# Fitting an antibody Fv to a MIP18 family-like protein

How can one binder cover a greasy patch while satisfying the charges around it? This site, on a MIP18 family-like domain-containing protein from Hyphomicrobiales, mixes small hydrophobic side chains with acids, bases and exposed loop backbone. Burying any of those polar groups without a partner costs energy.

Target sequence: MGGKLERLVEIALRDVLDPEMGRSVVDLGLIYDIAATPEGQVGIVMTTTIRGCPLSGFLKEAVAAVAAGVDGVATVEVTLTYEPLWEPAMIAAE

Starting Fv: VH: EVKLQESGAELVKPGASVKLSCKASGYTYSSFRVDWVKQRPGQGLEWIGNILSIIGNINYNEKFKNKATLTVDTSSSTAYMQLSSLTSDDSAVYYCARLFIDFEGGKIIKKYFWGQGTSVTVSS VL: DIVMTQSQKFMSTSVGDRVSITCKASQNIEDIVSWYQQKPGKSPKPLIYWASNRYTGVPDRFTGSRSGTDFTLTISNVQSEDLADYFCEQYDDRPRTFGAGTKLELK

The two are predicted to dock like this:
């Protein structure tokens, strides 16, 4: 159950574009983890392309709102981290 | 109660542009995402794209990237779609569909509505 | 683009019947399918998400199911208000795509 909801959240998050690079946060590798319970409690761990990005708060809010819009999601918690720091090698090859 | 009102029917000449609107009223929820969909008579639905109002992100179906321009005016709760360089292939009914989200005491309250549609006729 | 094929353009039925409307995806999309109802002159109304989950307010007589890439919307005990066009939609990959629709008509 968690895997299906996690995938649906990932699909929805492709619509969230990084304001600096204009590409999907998913494709850029900015989403480090998505974890969901069978009850629909969703946790997301994310980063930004640079530490201290002035738009990080809006990006975090957008990620939370998009995840909340997925059917089956009851709660959302988004955590911003810089461990590890993002690097270009994290961009999705496909 | 949330209501979506799309702009009225348009009769336009080939080569012109038209700007369609989708206004939300009677709500206390934040409008977050607006999807636009095209429906030609006897045809299926085609997803044009969406706009995420919080950060202004726009996602286009590649087919419509050079045809449609999506914007929002958050102060009036109105989403817009401009269609440019109109041809007879652009004659269709265009729908907006809006996702409203609010957070109350840790609970997610969401509603997804379709507008009534706007008919665009491009006369040659 | 992922093609969603609804091979039946029209289906005839009678009130009280059981009818099944099918939609085939051109590739594996798991359960990432929605169904919509559209009456003449009206906007689409969401019925089913994740292939089998009813939206709030949708009658129990509407059920969705999946077998591989084949998706089915079943209407049991058809009512006169169920006579409409029905569309499937995939949202597994961009762009989101729709079936061409199946019009349910009264015999």
């Amino acid at each position: 159950m968690g895997g299906k909801l996690e995938r649906l959240v990932e699909i929805a998050l492709r619509d969230v574009l990084d304001p600096e690079m204009g590409r999907s946060v998913v494709d850029l590798g900015l989403i480090y983890d998505i974890a969901a319970t069978p009850e629909g409690q969703v946790g997301i761990v994310m980063t930004t392309t640079i530490r201290g990005c002035p738009l990080s708060g809006f990006l975090k809010e957008a990620v939370a709102a998009v995840a909340a819009g997925v059917d089956g999601v009851a709660t959302v918690e988004v955590t911003l981290t810089y461990e590890p720091l993002w690097e270009p090698a994290m961009i999705a090859a496909e | 109660e949330v209501k979506l009102q799309e702009s009225g029917a348009e009769l336009v000449k080939p080569g012109a542009s038209v700007k369609l609107s989708c206004k939300a009223s009677g709500y206390t929820y934040s409008s977050f995402r607006v999807d636009w969909v095209k429906q030609r008579p006897g045809q299926g639905l085609e997803w044009i794209g969406n706009i995420l109002s919080i950060i202004g992100n726009i996602n286009y179906n590649e087919k419509f990237k050079n045809k449609a321009t999506l914007t929002v005016d958050t102060s009036s709760s109105t989403a817009y779609m401009q269609l440019s360089s109109l041809t007879s292939d652009d004659s269709a009914v265009y729908y907006c569909a809006r996702l409203f989200i609010d957070f109350e005491g840790g609970k997610i309250i969401k509603k997804y509505f379709w507008g009534q549609g706007t008919s665009v006729t491009v006369s040659s | 683009d992922i093609v969603m094929t609804q091979s039946q353009k029209f289906m005839s039925t009678s009130v009280g019947d059981r009818v099944s409307i099918t939609c085939k995806a051109s590739q594996n999309i798991e359960d990432i399918v929605s169904w919509y109802q559209q009456k003449p002159g009206k906007s689409p109304k969401p019925l089913i998400y994740w292939a089998s989950n009813r939206y709030t307010g949708v009658p129990d007589r509407f059920t969705g199911s999946r077998s591989g890439t084949d998706f089915t919307l079943t209407i049991s005990n058809v009512q006169s208000e169920d006579l409409a066009d029905y569309f499937c939609e995939q949202y597994d990959d961009r762009p989101r795509t729709f079936g061409a629709g199946t019009k349910l008509e009264l015999k």

Numbering is sequential along each chain. Binder residues are marked VH or VL, and unmarked residues belong to the target. Every structure and outcome comes from a prediction model, with nothing measured in the lab. Each variant is built on, and compared with, the best so far, called the working design.

## 1. VL D92->Y + VL R94->Y

In CDR-L3, VL D92 pairs with R7, while VL R94 pairs with D15 and hydrogen-bonds to the R14 backbone. As far as predicted binding goes, the swaps are detrimental. No reliable pose emerges, plausibly because neutral tyrosines cannot replace either salt bridge.

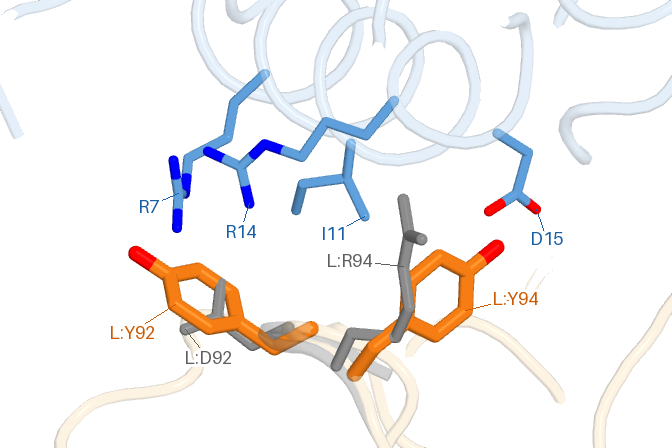
VL D92->Y + VL R94->Y overlaid on the earlier pose near R7, R14 and D15, with old side chains gray, new ones orange and target residues blue. Only one of the repeated predictions is pictured each time, with dashes for its possible hydrogen bonds; some don't hold up in repeat predictions, and the text doesn't count them.

## 2. VL Y55->F + VL R94->N

VL Y55, in CDR-L2, hydrogen-bonds to D71, and VL R94 holds D15. This variant is predicted to reduce affinity. Its placement is uncertain, but phenylalanine lacks the hydroxyl and asparagine the charge, so either acid may lose its partner.

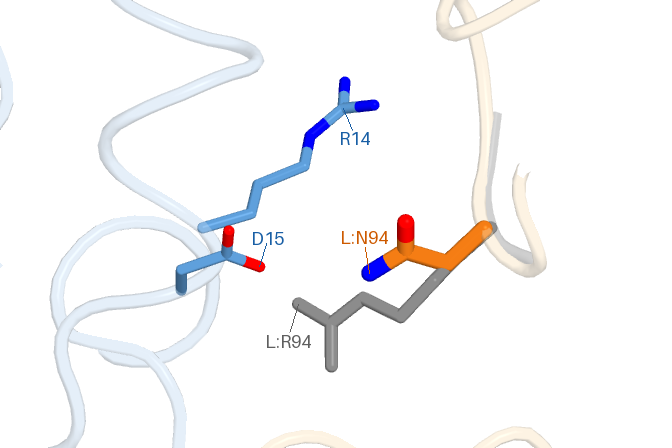
VL R94->N overlaid on the earlier pose beside R14 and D15.

## 3. VL Y91->W + VL R94->N

VL Y91 grazes L8 and I11, close to where VL R94 engages R14 and D15. Carrying these swaps, the binder is expected to attach less firmly. The model cannot dock it convincingly. The recurring loss of arginine is suspect, though tryptophan's bulk could contribute.

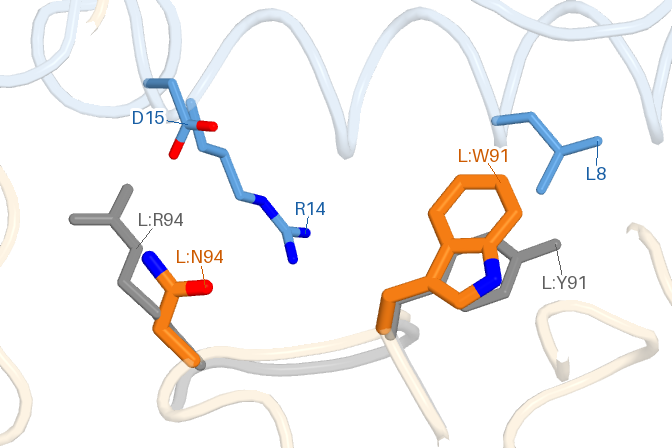
VL Y91->W + VL R94->N overlaid on the earlier pose near L8, R14 and D15.

## 4. VH I54->T + VH I108->L

VH I54, in CDR-H2, rests against E61, and VH I108, in CDR-H3, covers A68, A74 and T75. For modelled binding, the pair is detrimental. No trustworthy structure results, but threonine offers less nonpolar surface and leucine's different branching may fit poorly.

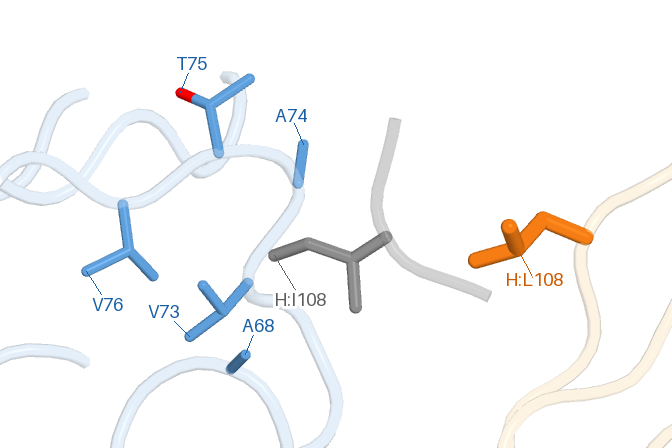
VH I108->L overlaid on the earlier pose near A68, A74 and T75.

## 5. VH I101->H + VL W50->L

VH I101 touches A68, while VL W50 spans M1, K4, L5, L8, D71 and G72. Against the working design, predicted affinity falls. The pose is unresolved. Leucine probably cannot match the broad indole, and histidine brings polarity to a nonpolar contact.

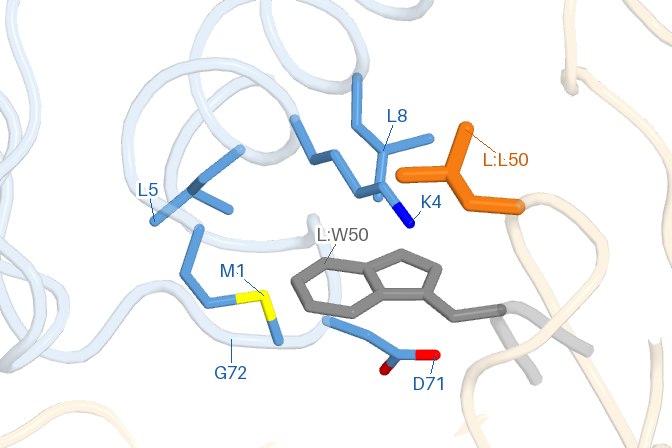
VL W50->L among M1, K4, L5, L8, D71 and G72.

## 6. VH I101->T + VL Y49->V

VH I101 lies on A68, and the framework residue VL Y49 lies on D71. With these swaps, the binder is expected to hold less firmly. The model settles on no clear arrangement, perhaps because both smaller side chains leave gaps.

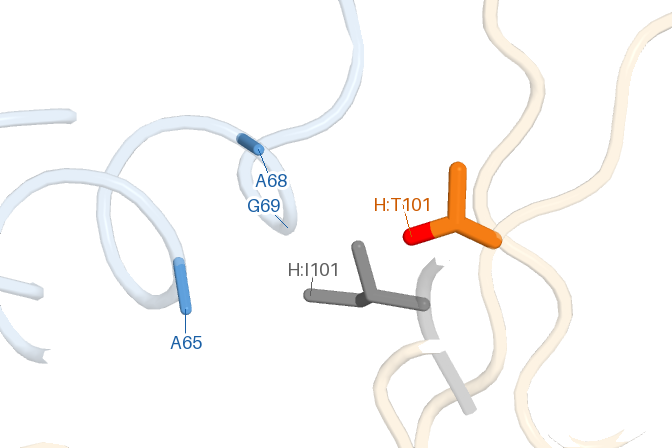
VH I101->T overlaid on the earlier pose near A65, A68 and G69.

## 7. VH L52->A + VH K110->L

VH L52 nestles against D15, V16 and V66, while VH K110 hydrogen-bonds to the backbone of A68 and V70. In computed binding, the change is detrimental. No dependable pose is found. Alanine would shed packing, and leucine's side chain cannot donate hydrogen bonds to carbonyls.

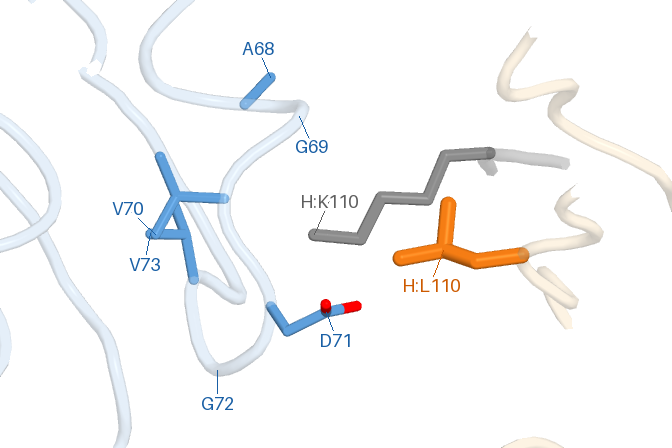
VH K110->L overlaid on the earlier pose near A68, G69 and V70.

## 8. VL Y49->K + VL Y55->K

Both tyrosines touch D71, with VL Y55 supplying a hydrogen bond. The swaps are predicted to enhance affinity, and the variant becomes the working design. VL K55 forms a salt bridge with D71, whereas VL K49 only brushes it. The new ion pair likely outweighs some lost VL packing on K4, L5 and L8.

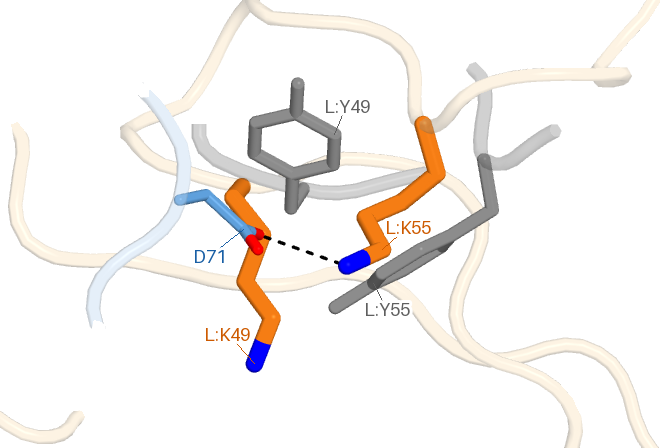
VL Y49->K + VL Y55->K beside D71.

## 9. VH K107->E + VL K49->Y

VH K107 has no steady target contact, and VL K49 hardly reaches D71. Carrying these swaps, the binder is expected to attach more firmly, so both are kept. The restored tyrosine rests on D71, while VH E107 skims A74. Elsewhere, VH I54 gains A62, VH F103 gains A68, and VH N57 bonds to the D15 backbone. Better packing may explain the gain, but neither swap is isolated.

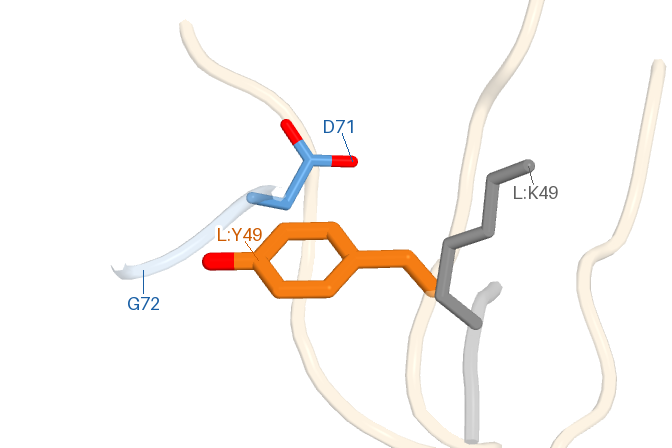
VL K49->Y beside D71 and G72.

## 10. VH N57->M + VL W50->H

VH N57 hydrogen-bonds to the backbone of D15 and L17, and VL W50 covers M1, K4, L5 and L8. For predicted binding, the pair is detrimental. Methionine touches V16 and L17 without those bonds, and histidine retains only L8. VH I55 and VH F103 also lose packing. Lost hydrogen bonds and a smaller ring are both plausible causes.

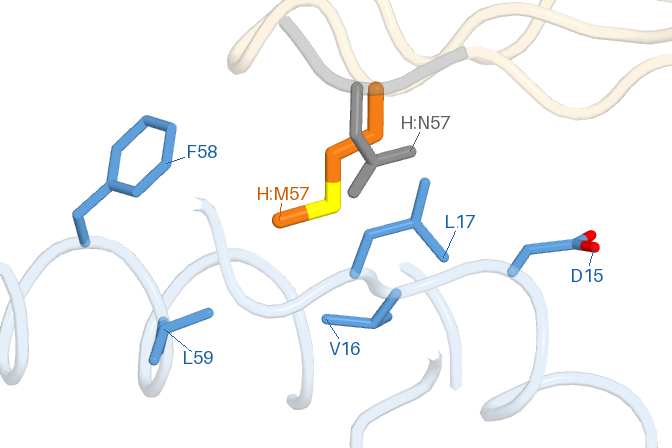
VH N57->M near D15, V16 and L17.

## 11. VH I55->F + VH N57->Y

VH I55 sits against P19, L59 and A62, near the backbone bonds of VH N57. This variant is predicted to reduce affinity sharply. It has no credible pose. Two rings may crowd CDR-H2 while sacrificing the amide's bonds.

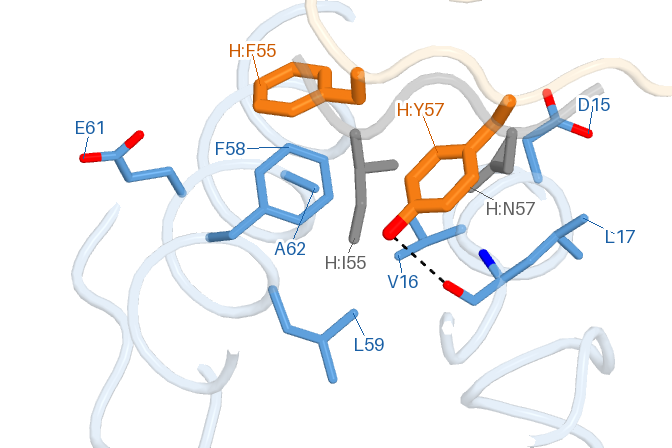
VH I55->F + VH N57->Y near D15, L17, L59 and A62.

## 12. VH N57->A + VL Y49->E

VH N57 grips the backbone at D15 and L17, while VL Y49 leans on D71. With these swaps, the binder is expected to attach far less firmly. The model cannot place it reliably. Alanine removes the amide, and glutamate probably repels D71.

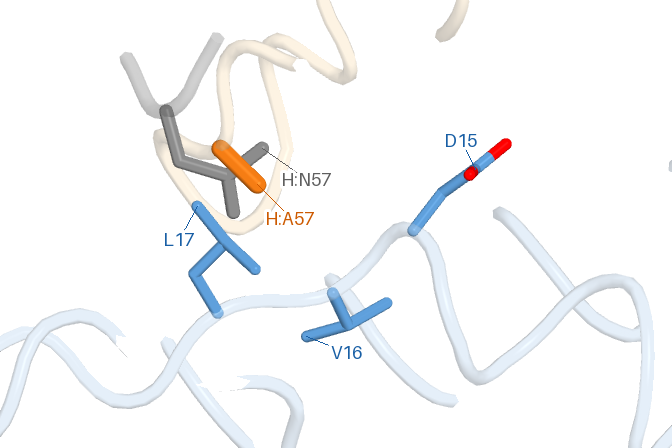
VH N57->A overlaid on the earlier pose near D15, V16 and L17.

## 13. VH I54->N + VL D92->Y

VH I54 touches E61 and A62, while VL D92 pairs with R7 and makes a backbone hydrogen bond to R14. In modelled binding, the change is about neutral, and the working design stands. Asparagine keeps A62, and tyrosine grazes R7, I11 and R14. The R7 salt bridge seems dispensable here, which casts suspicion on VL R94->Y in variant 1, although the backgrounds differ.

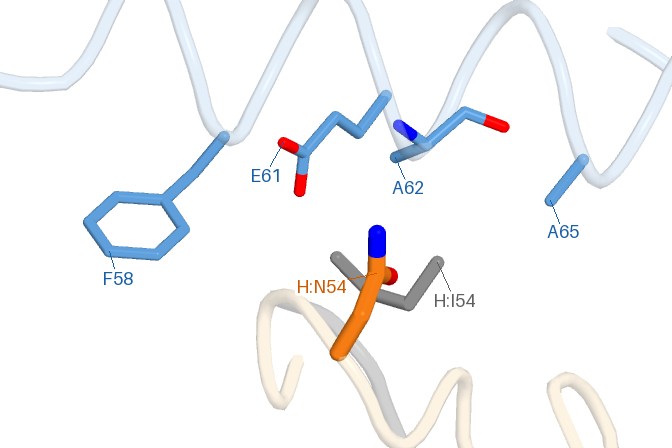
VH I54->N near E61 and A62.

## 14. VH I58->V + VL D93->S

VH I58 scarcely touches L17, and VL D93 makes no lasting contact. The swaps are predicted to enhance affinity greatly, and both enter the working design. Neither position gains contacts. VH I108 picks up V73 but loses V76 and a backbone bond to A74, and VH F32 leaves A65. These shifts do not explain the gain, which might reflect loop shape or overall charge.

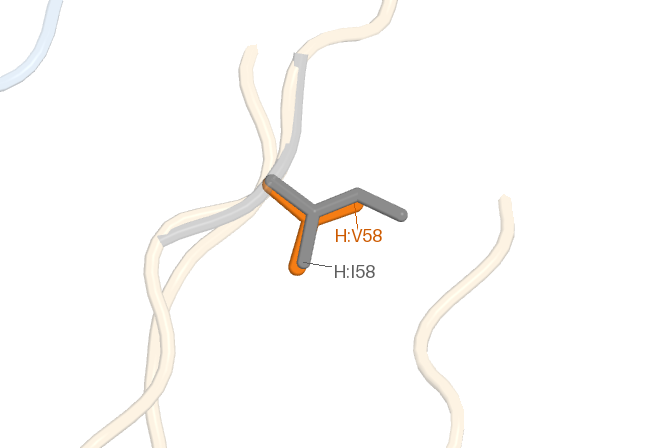
VH I58->V, with no target residue close enough to draw.

## 15. VH N57->R + VH I101->L

VH N57 bonds to the D15 and L17 backbone, and VH I101 covers A65 and A68. Carrying these swaps, the binder is expected to hold far less firmly. Arginine forms a salt bridge with D15 but drops the backbone bonds, and leucine shifts to A68 and G69. VH N50 loses its bond to D15, and VH L52 trades V16 and V66 for D15. The new ion pair apparently cannot repay this rearrangement.

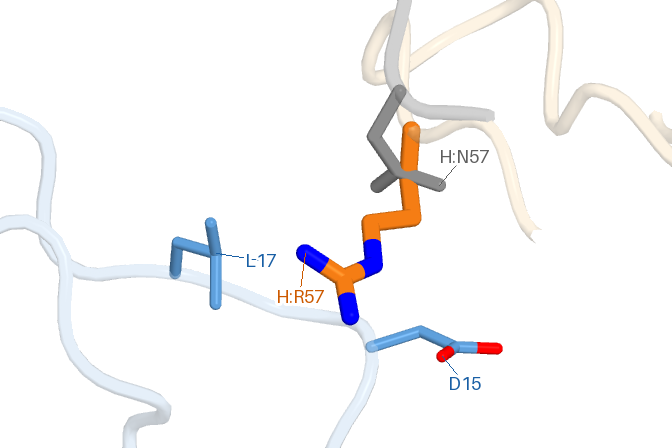
VH N57->R near D15 and L17, with the old binder overlaid on the new pose.

## What this target wants

The best design is variant 14, combining VH I58->V + VH K107->E + VL Y55->K + VL D93->S. Its interface is confidently modelled, and its predicted binding far exceeds that of the start.

Final Fv: VH: EVKLQESGAELVKPGASVKLSCKASGYTYSSFRVDWVKQRPGQGLEWIGNILSIIGNVNYNEKFKNKATLTVDTSSSTAYMQLSSLTSDDSAVYYCARLFIDFEGGEIIKKYFWGQGTSVTVSS VL: DIVMTQSQKFMSTSVGDRVSITCKASQNIEDIVSWYQQKPGKSPKPLIYWASNRKTGVPDRFTGSRSGTDFTLTISNVQSEDLADYFCEQYDSRPRTFGAGTKLELK

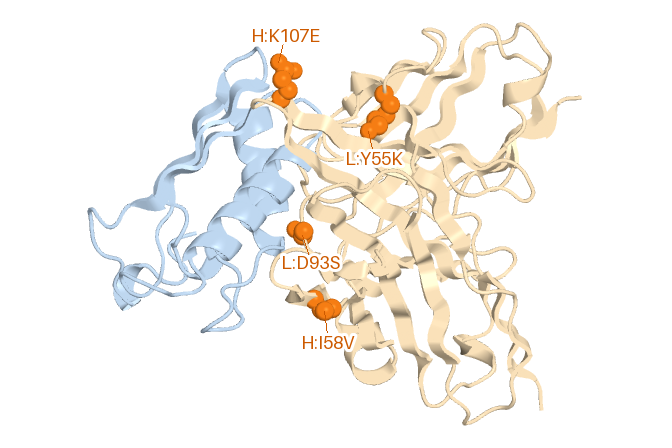
The final complex, with the target pale blue, the binder pale orange and side chains changed from the start as orange spheres.

Because swaps always come in pairs, lessons about single positions are inferences. The predictions favor cations at the target's acids: VL R94 at D15, and VL K55 at D71 with VL Y49 packed alongside. They also favor hydrogen-bonding side chains against exposed backbone, namely the small amide of VH N57 at D15 and L17, and VH K110 at A68 and V70.

Nonpolar surfaces appear to want a broad ring at VL W50, over L5 and L8, and branched aliphatic side chains at VH L52, VH I55, VH I101 and VH I108. VH I54 and VL D92 look more tolerant, at least in one combination.

The predictions argue against putting an acid beside D71, crowding CDR-H2 with rings, shrinking VL W50, or replacing VL R94 or VH N57, even when a replacement offers a new salt bridge.